The target was an NYN domain-containing protein from Streptomyces.

Target sequence: MISPPRDEPPALEAHEEEEAENAGPPTLVVDGRGIMTAGRTAASPRAPSMRLLGSALTAIRRKYPDHHVVTVIGTDTVDAVEYDEQHLVDRAIEEGHIVTVPSSSPQAALNVAQQLDATVVSMDNMLRFRAPHPWVGEQGRFIKLARVERDWVFV

Starting minibinder sequence: MEGLSPEERAKKKRRAIQRKGNLLFILRNRPKFISPEKWERARRIYEESDRRGEHTAEAYAEVLEILKDDLANAPFFRSTLENIVASARE

Modelled complex:
Amino acid sequence: MISPPRDEPPALEAHEEEEAENAGPPTLVVDGRGIMTAGRTAASPRAPSMRLLGSALTAIRRKYPDHHVVTVIGTDTVDAVEYDEQHLVDRAIEEGHIVTVPSSSPQAALNVAQQLDATVVSMDNMLRFRAPHPWVGEQGRFIKLARVERDWVFV
Amino acid sequence: MEGLSPEERAKKKRRAIQRKGNLLFILRNRPKFISPEKWERARRIYEESDRRGEHTAEAYAEVLEILKDDLANAPFFRSTLENIVASARE
């Protein structure tokens, strides 16, 4: 019986060990509703905008390049996206970048973030939600996003 | 889909996309309190069903059964899976 030479060890990828350690980049859960409707006025309510979301996500990824970013929005917000942007929201959902929930409330993003032990990014200061979600007040668990003119600013 | 208005048909298709996307999100984002072994079992069932193009109620119900005990601490995950199973049984 002739044994083949052992000229190549089994491939051991860091990816496999990373999965076994339950490791992954930290996660940001983005509260999408406020971002997508930023700049709407009472006099001119406009459809939620994927372009606004995209510009905010660009700023977020630039500031937090080592984070996995997921956006939470309500099904009512998905349905209200402008017709010419509907394909963008559908693709983002299919690719797992947008998670949809029945309610558009900021609390939906908090619930998802809590279940993932993630950090929340939101234009809402979440003050009214701090009692049911005291973890939001912990260091590193909440990032306030604001829009100043056309720029996204981390507050 | 016959007998639905174009708007109703589009909305039904969007909801199916949303359910599938949420399942994919759940399977990629294991809550740390859930066993990696349970999670991997659930992922394999979904990935095999997806590979064959078969998204049956049995596959989704099996995913839910594997994860059910842990879902008490993850109501978004629980309701998402329950909705997927219910939709597949229609």

All structures and outcomes here were predicted by computation, and none was measured in an experiment.

## Step 1: positions 15 and 24

In the binder's first helix, R to E at position 15 with L to F at position 24 was predicted to reduce affinity. F24 settled against target E95 and G96, but the salt bridge from R15 to target D79 disappeared. Placing an acid near that aspartate probably cost more than the ring gained.

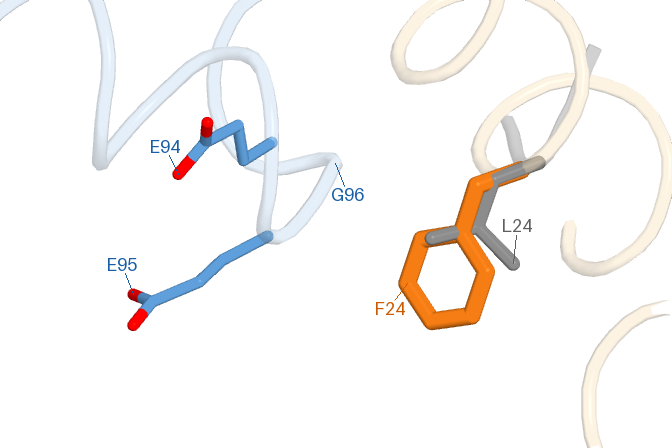
L to F at position 24 beside target E94, E95 and G96, with the old side chain gray, the new one orange and target residues blue. These views use one predicted model apiece and draw its polar contacts as dashes; only those that persist from model to model count as bonds in the text.

## Step 2: positions 11 and 30

K to Q at position 11 with R to E at position 30 was flagged for a large predicted affinity loss. These first-helix residues had only grazed target D79 and N22, respectively, and their replacements found no stable partner. Such faint contacts explained little, although losing positive charge near an acidic surface may have mattered.

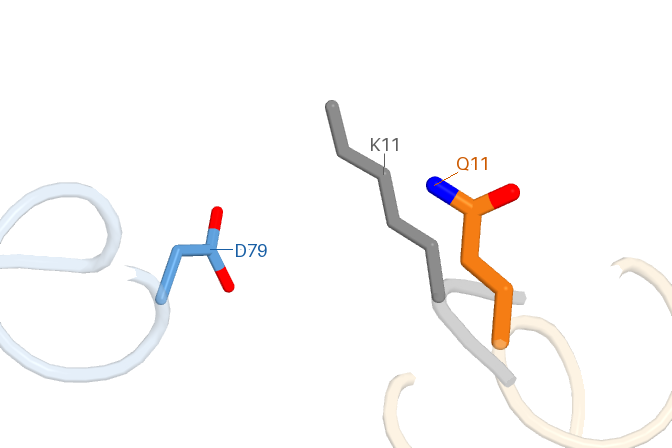
K to Q at position 11, with target D79.

## Step 3: positions 25, 76 and 77

The predicted consequence of F to Y at position 25, F to Q at position 76 and F to M at position 77 was greatly weakened binding. From the first and fourth helices, the phenylalanines had covered a hydrophobic target patch of V70, V99, V101, V112 and L116. The variant could not be placed reliably, perhaps because polar groups suited that patch poorly.

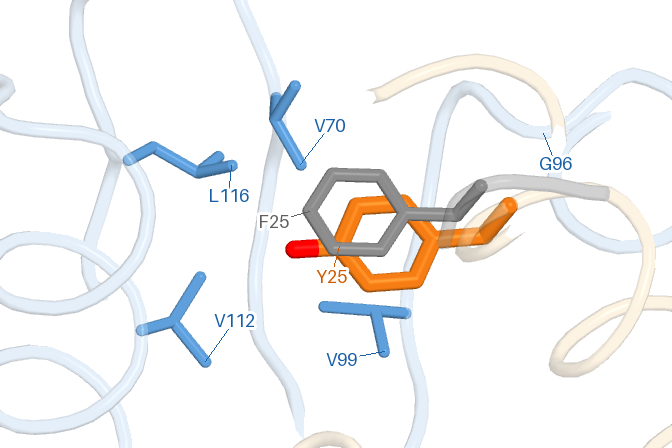
F to Y at position 25, with target V70, V99, V112 and L116.

## Step 4: positions 25 and 77

F to G at position 25 with F to H at position 77 sharply reduced predicted affinity. No dependable binding geometry emerged. Glycine left no side chain to cover the target's valines, and histidine offered a more polar ring where F77 had met target Q115 and L116.

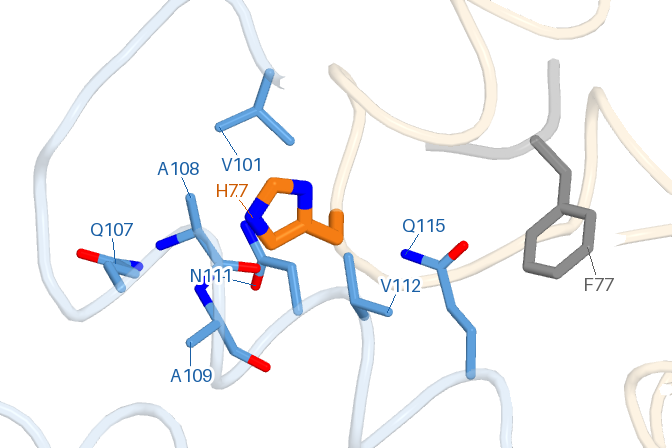
F to H at position 77, overlaid on the earlier pose near target N111, V112 and Q115.

## Step 5: positions 22, 24 and 25

The prediction flagged an affinity loss for N to F at position 22, L to I at position 24 and F to M at position 25. F22 reached target V99 but could not keep the asparagine's hydrogen bonds to target T100. M25 retained the hydrophobic patch apart from V112, and I24 stayed peripheral. Extra nonpolar contact apparently did not repay the lost bonds and packing.

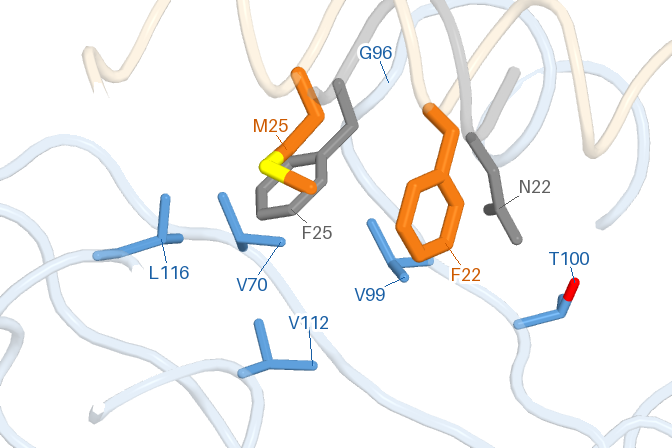
F to M at position 25 and N to F at position 22, with target V99, T100 and V112.

## Step 6: positions 21 and 30

G to I at position 21 with R to Y at position 30 greatly weakened modelled binding. The first-helix glycine had lain close to target I93. Isoleucine pressed against I93 and E94, while Y30 only brushed target Q115. The binder shifted, and its F76 lost a backbone hydrogen bond to Q115, suggesting that added bulk had displaced it.

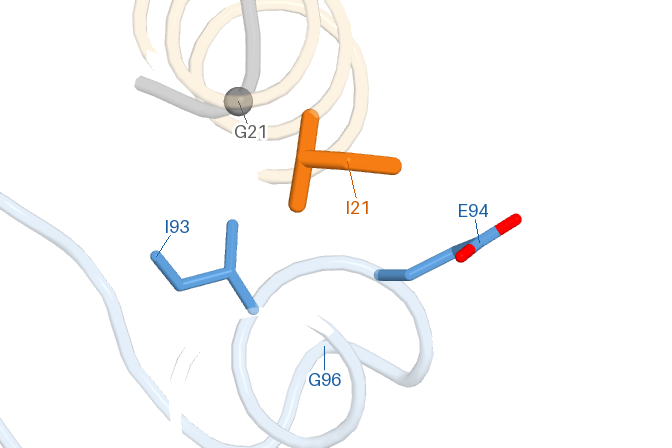
G to I at position 21, with target I93, E94 and G96.

## Step 7: positions 24, 25 and 76

L to A at position 24, F to L at position 25 and F to E at position 76 were together predicted to be strongly affinity-reducing. The complex had no trustworthy arrangement. F76 had rested on target V99, V101 and V112, where burying a charge was probably costly.

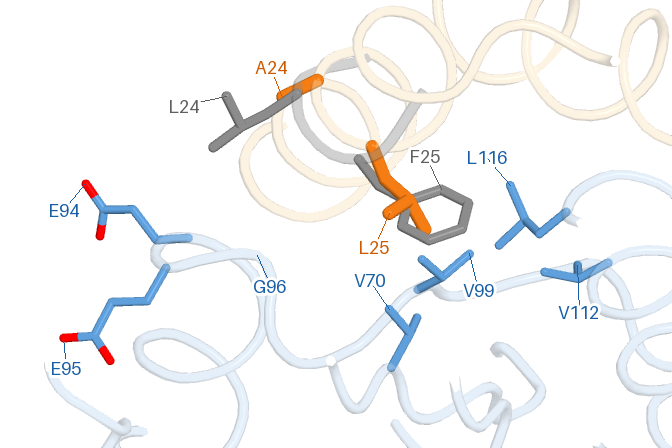
F to L at position 25 and L to A at position 24, with target V70, E95 and V99.

## Step 8: positions 14, 25 and 30

A large predicted affinity loss was flagged for R to I at position 14, F to I at position 25 and R to H at position 30. The binder's placement became uncertain. Isoleucine could not reproduce the salt bridge from R14 to target D79, and its branched shape may have substituted poorly for the flat F25 ring.

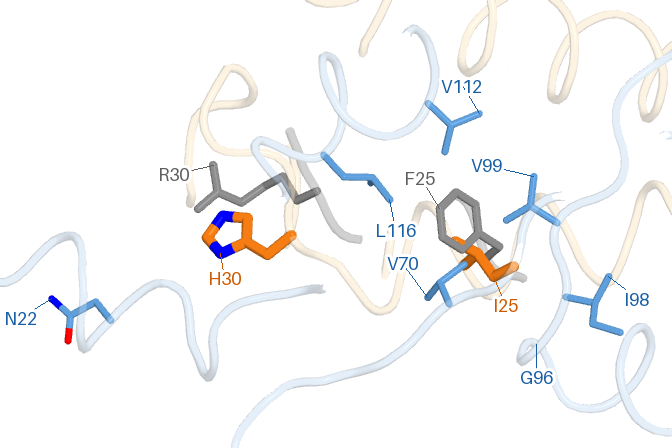
F to I at position 25 and R to H at position 30, with target N22, V70 and V99.

## Step 9: positions 31, 33 and 83

The computed consequence of P to R at position 31, F to Y at position 33 and N to W at position 83 was greatly strengthened binding. The new side chains made only glancing contacts: first-helix R31 and Y33 with target L12 and L116, and fourth-helix W83 with target P102. The binder shifted, however, so that its L24 met target E95 and its R30 hydrogen-bonded to the backbone of target Q115. The benefit may therefore have been indirect. All three mutations were carried forward, and this variant replaced the starting design as the running best.

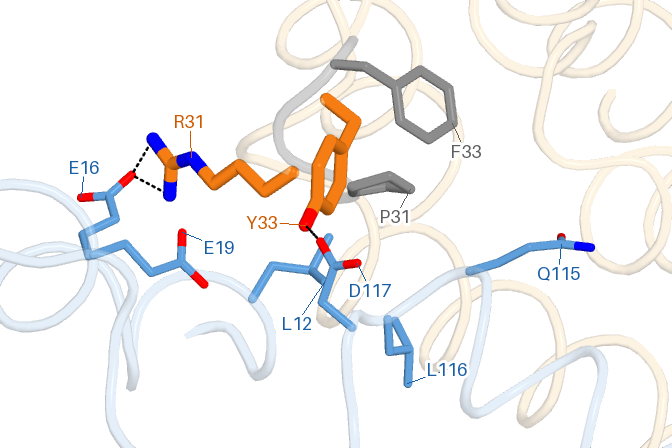
P to R at position 31 and F to Y at position 33 near target L12, Q115 and L116, with the old binder overlaid on the new pose.

## Step 10: positions 20, 25 and 27

K to H at position 20, F to S at position 25 and L to F at position 27 severely reduced predicted affinity. No reliable complex was found. On the first helix, K20 had formed a salt bridge with target E94, and F25 had covered target V70 and V99. A mostly neutral histidine and a small, polar serine were unlikely to fill those roles.

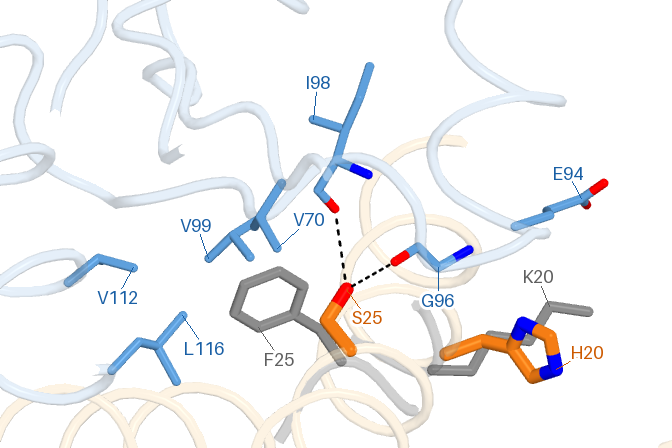
F to S at position 25 and K to H at position 20, with target V70, E94 and V99.

## Step 11: positions 43 and 80

R to M at position 43 with T to H at position 80 was flagged for a predicted affinity gain. Second-helix position 43 gave up its contact with target L12, while fourth-helix H80 hydrogen-bonded to the backbone of target T100, which the shorter threonine had not engaged. The binder shifted again, trading bonds from its R28 and R30 for one between its Q18 and target T100. Firmer anchoring on that strand plausibly helped, though neither mutation was tested alone. Both joined the running best.

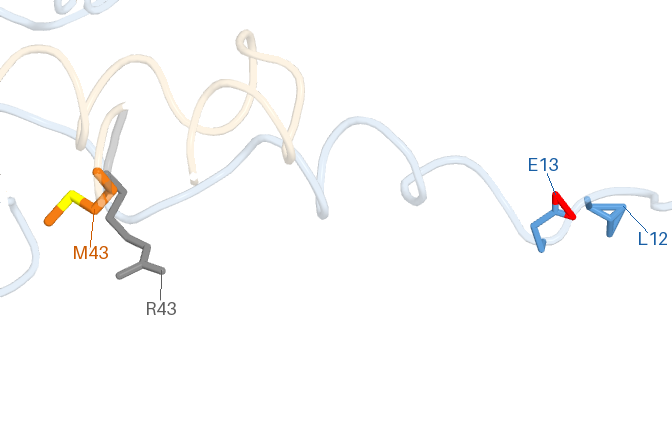
R to M at position 43, with target L12 and E13.

## Step 12: positions 18, 32 and 83

Q to E at position 18, K to P at position 32 and W to S at position 83 roughly preserved predicted binding. W83 had by now spread across target T75, T100, V101 and P102, and serine lost all of this. New interactions may have compensated: E18 hydrogen-bonded to T75, and binder R14 paired with target D90. Position 32 stayed marginal. The running best was unchanged.

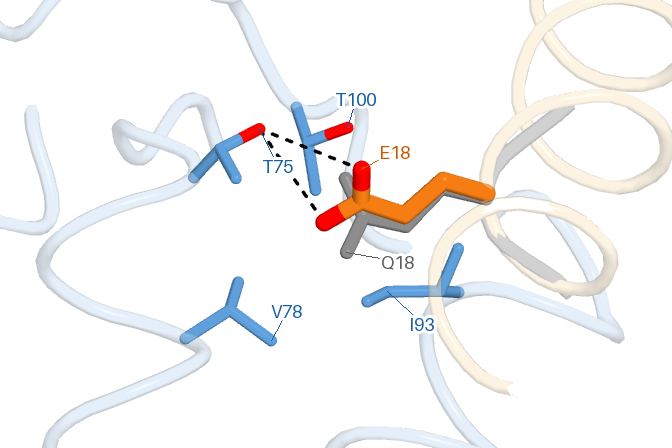
Q to E at position 18, with target T75, I93 and T100.

## Step 13: positions 21 and 29

G to H at position 21 with N to Y at position 29 was predicted to reduce affinity greatly. H21 lay against target I93 and E94, and first-helix Y29 added a hydrogen bond to target H68. Yet Q18 lost its bond to target T100, and F25 left target V70. The larger residues seemingly gained contacts at the expense of more useful ones.

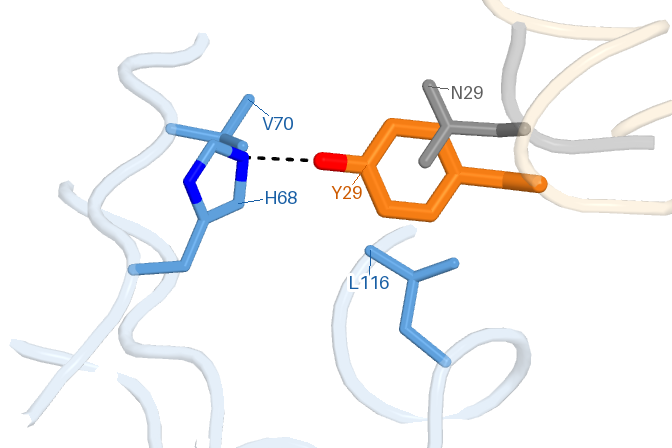
N to Y at position 29, with target H68, V70 and L116.

## Step 14: positions 21, 28 and 29

The prediction flagged a large affinity loss for G to H at position 21, R to E at position 28 and N to Y at position 29. Y29 again bonded to target H68, but the binder moved, losing both the Q18 hydrogen bond and the W83 packing at target T100. E28 left the vicinity of target E95, possibly through charge repulsion.

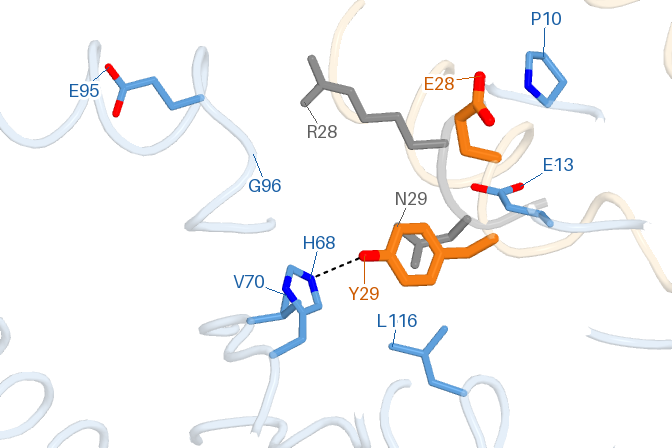
N to Y at position 29 and R to E at position 28, with target P10, H68 and E95.

## Step 15: positions 21, 74 and 80

The expected consequence of G to M at position 21, A to H at position 74 and H to I at position 80 was much weaker binding. M21 leaned on target I93, and H74, in a loop, found no lasting partner. Isoleucine could not keep the H80 bond to target T100, and binder N22 also lost a bond there, so a loosened hold on this strand was a likely cause.

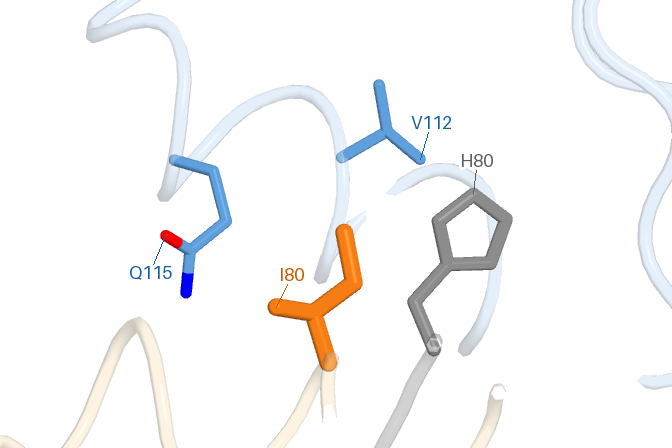
H to I at position 80 near target V112 and Q115, with the old binder overlaid on the new pose.

## Step 16: positions 21 and 55

G to H at position 21 with H to F at position 55 steeply reduced computed affinity. The binding geometry was left unresolved. Loop position 55 had made no stable target contact, which pointed to crowding between H21 and target I93, although an effect on the binder's fold remained possible.

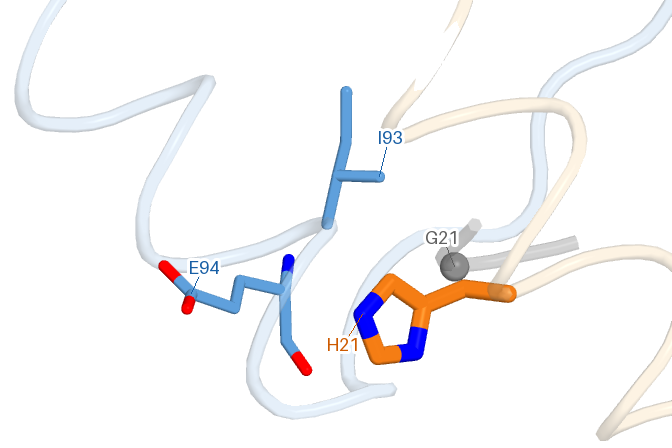
G to H at position 21, with target I93 and E94.

## Step 17: positions 28, 29 and 66

R to E at position 28, N to Y at position 29 and I to L at position 66 were flagged for a large predicted affinity loss. Position 28 lost its light contact with target E95 and G96, Y29 stayed on target L116, and third-helix L66 remained outside the interface. Binder Q18 again lost its bond to target T100, but these modest changes did not fully explain the drop.

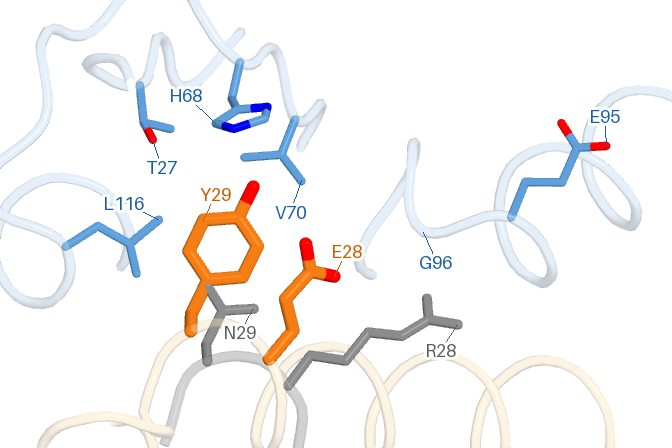
N to Y at position 29 and R to E at position 28, with target E95, G96 and L116.

## The final design and the target's preferences

The best design came from step 11 and was predicted to bind far better than the start, with a confidently modelled interface. It carried P to R at position 31, F to Y at position 33, R to M at position 43, T to H at position 80 and N to W at position 83.

Final sequence: MEGLSPEERAKKKRRAIQRKGNLLFILRNRRKYISPEKWERAMRIYEESDRRGEHTAEAYAEVLEILKDDLANAPFFRSHLEWIVASARE

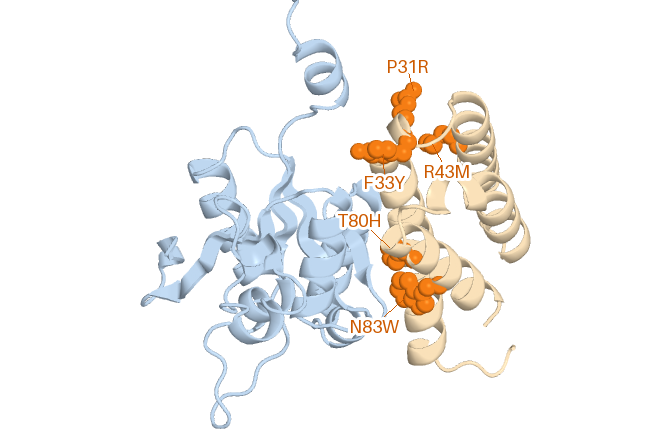
The final complex, with the target pale blue, the binder pale orange and side chains that differ from the start as orange spheres.

The predictions favored phenylalanines at binder positions 25, 76 and 77, covering target V70, V99, V101, V112 and L116. Beside this hydrophobic patch, they favored hydrogen-bonding side chains at binder positions 18, 22 and 80, converging on target T100. Binder R14 and R15 supplied positive charge for target D79, and binder I17 offered nonpolar surface to target I93. Tryptophan at position 83 added broad packing, though it was replaceable in one combination.

The predictions disfavored variants that replaced F25, enlarged G21, put tyrosine at position 29, or turned the arginines at positions 15, 28 or 30 into glutamate. Because mutations always came in groups, each preference was an inference. Overall, they favored keeping the aromatic cover and the T100 hydrogen bonds intact, and avoiding bulk that disturbed either.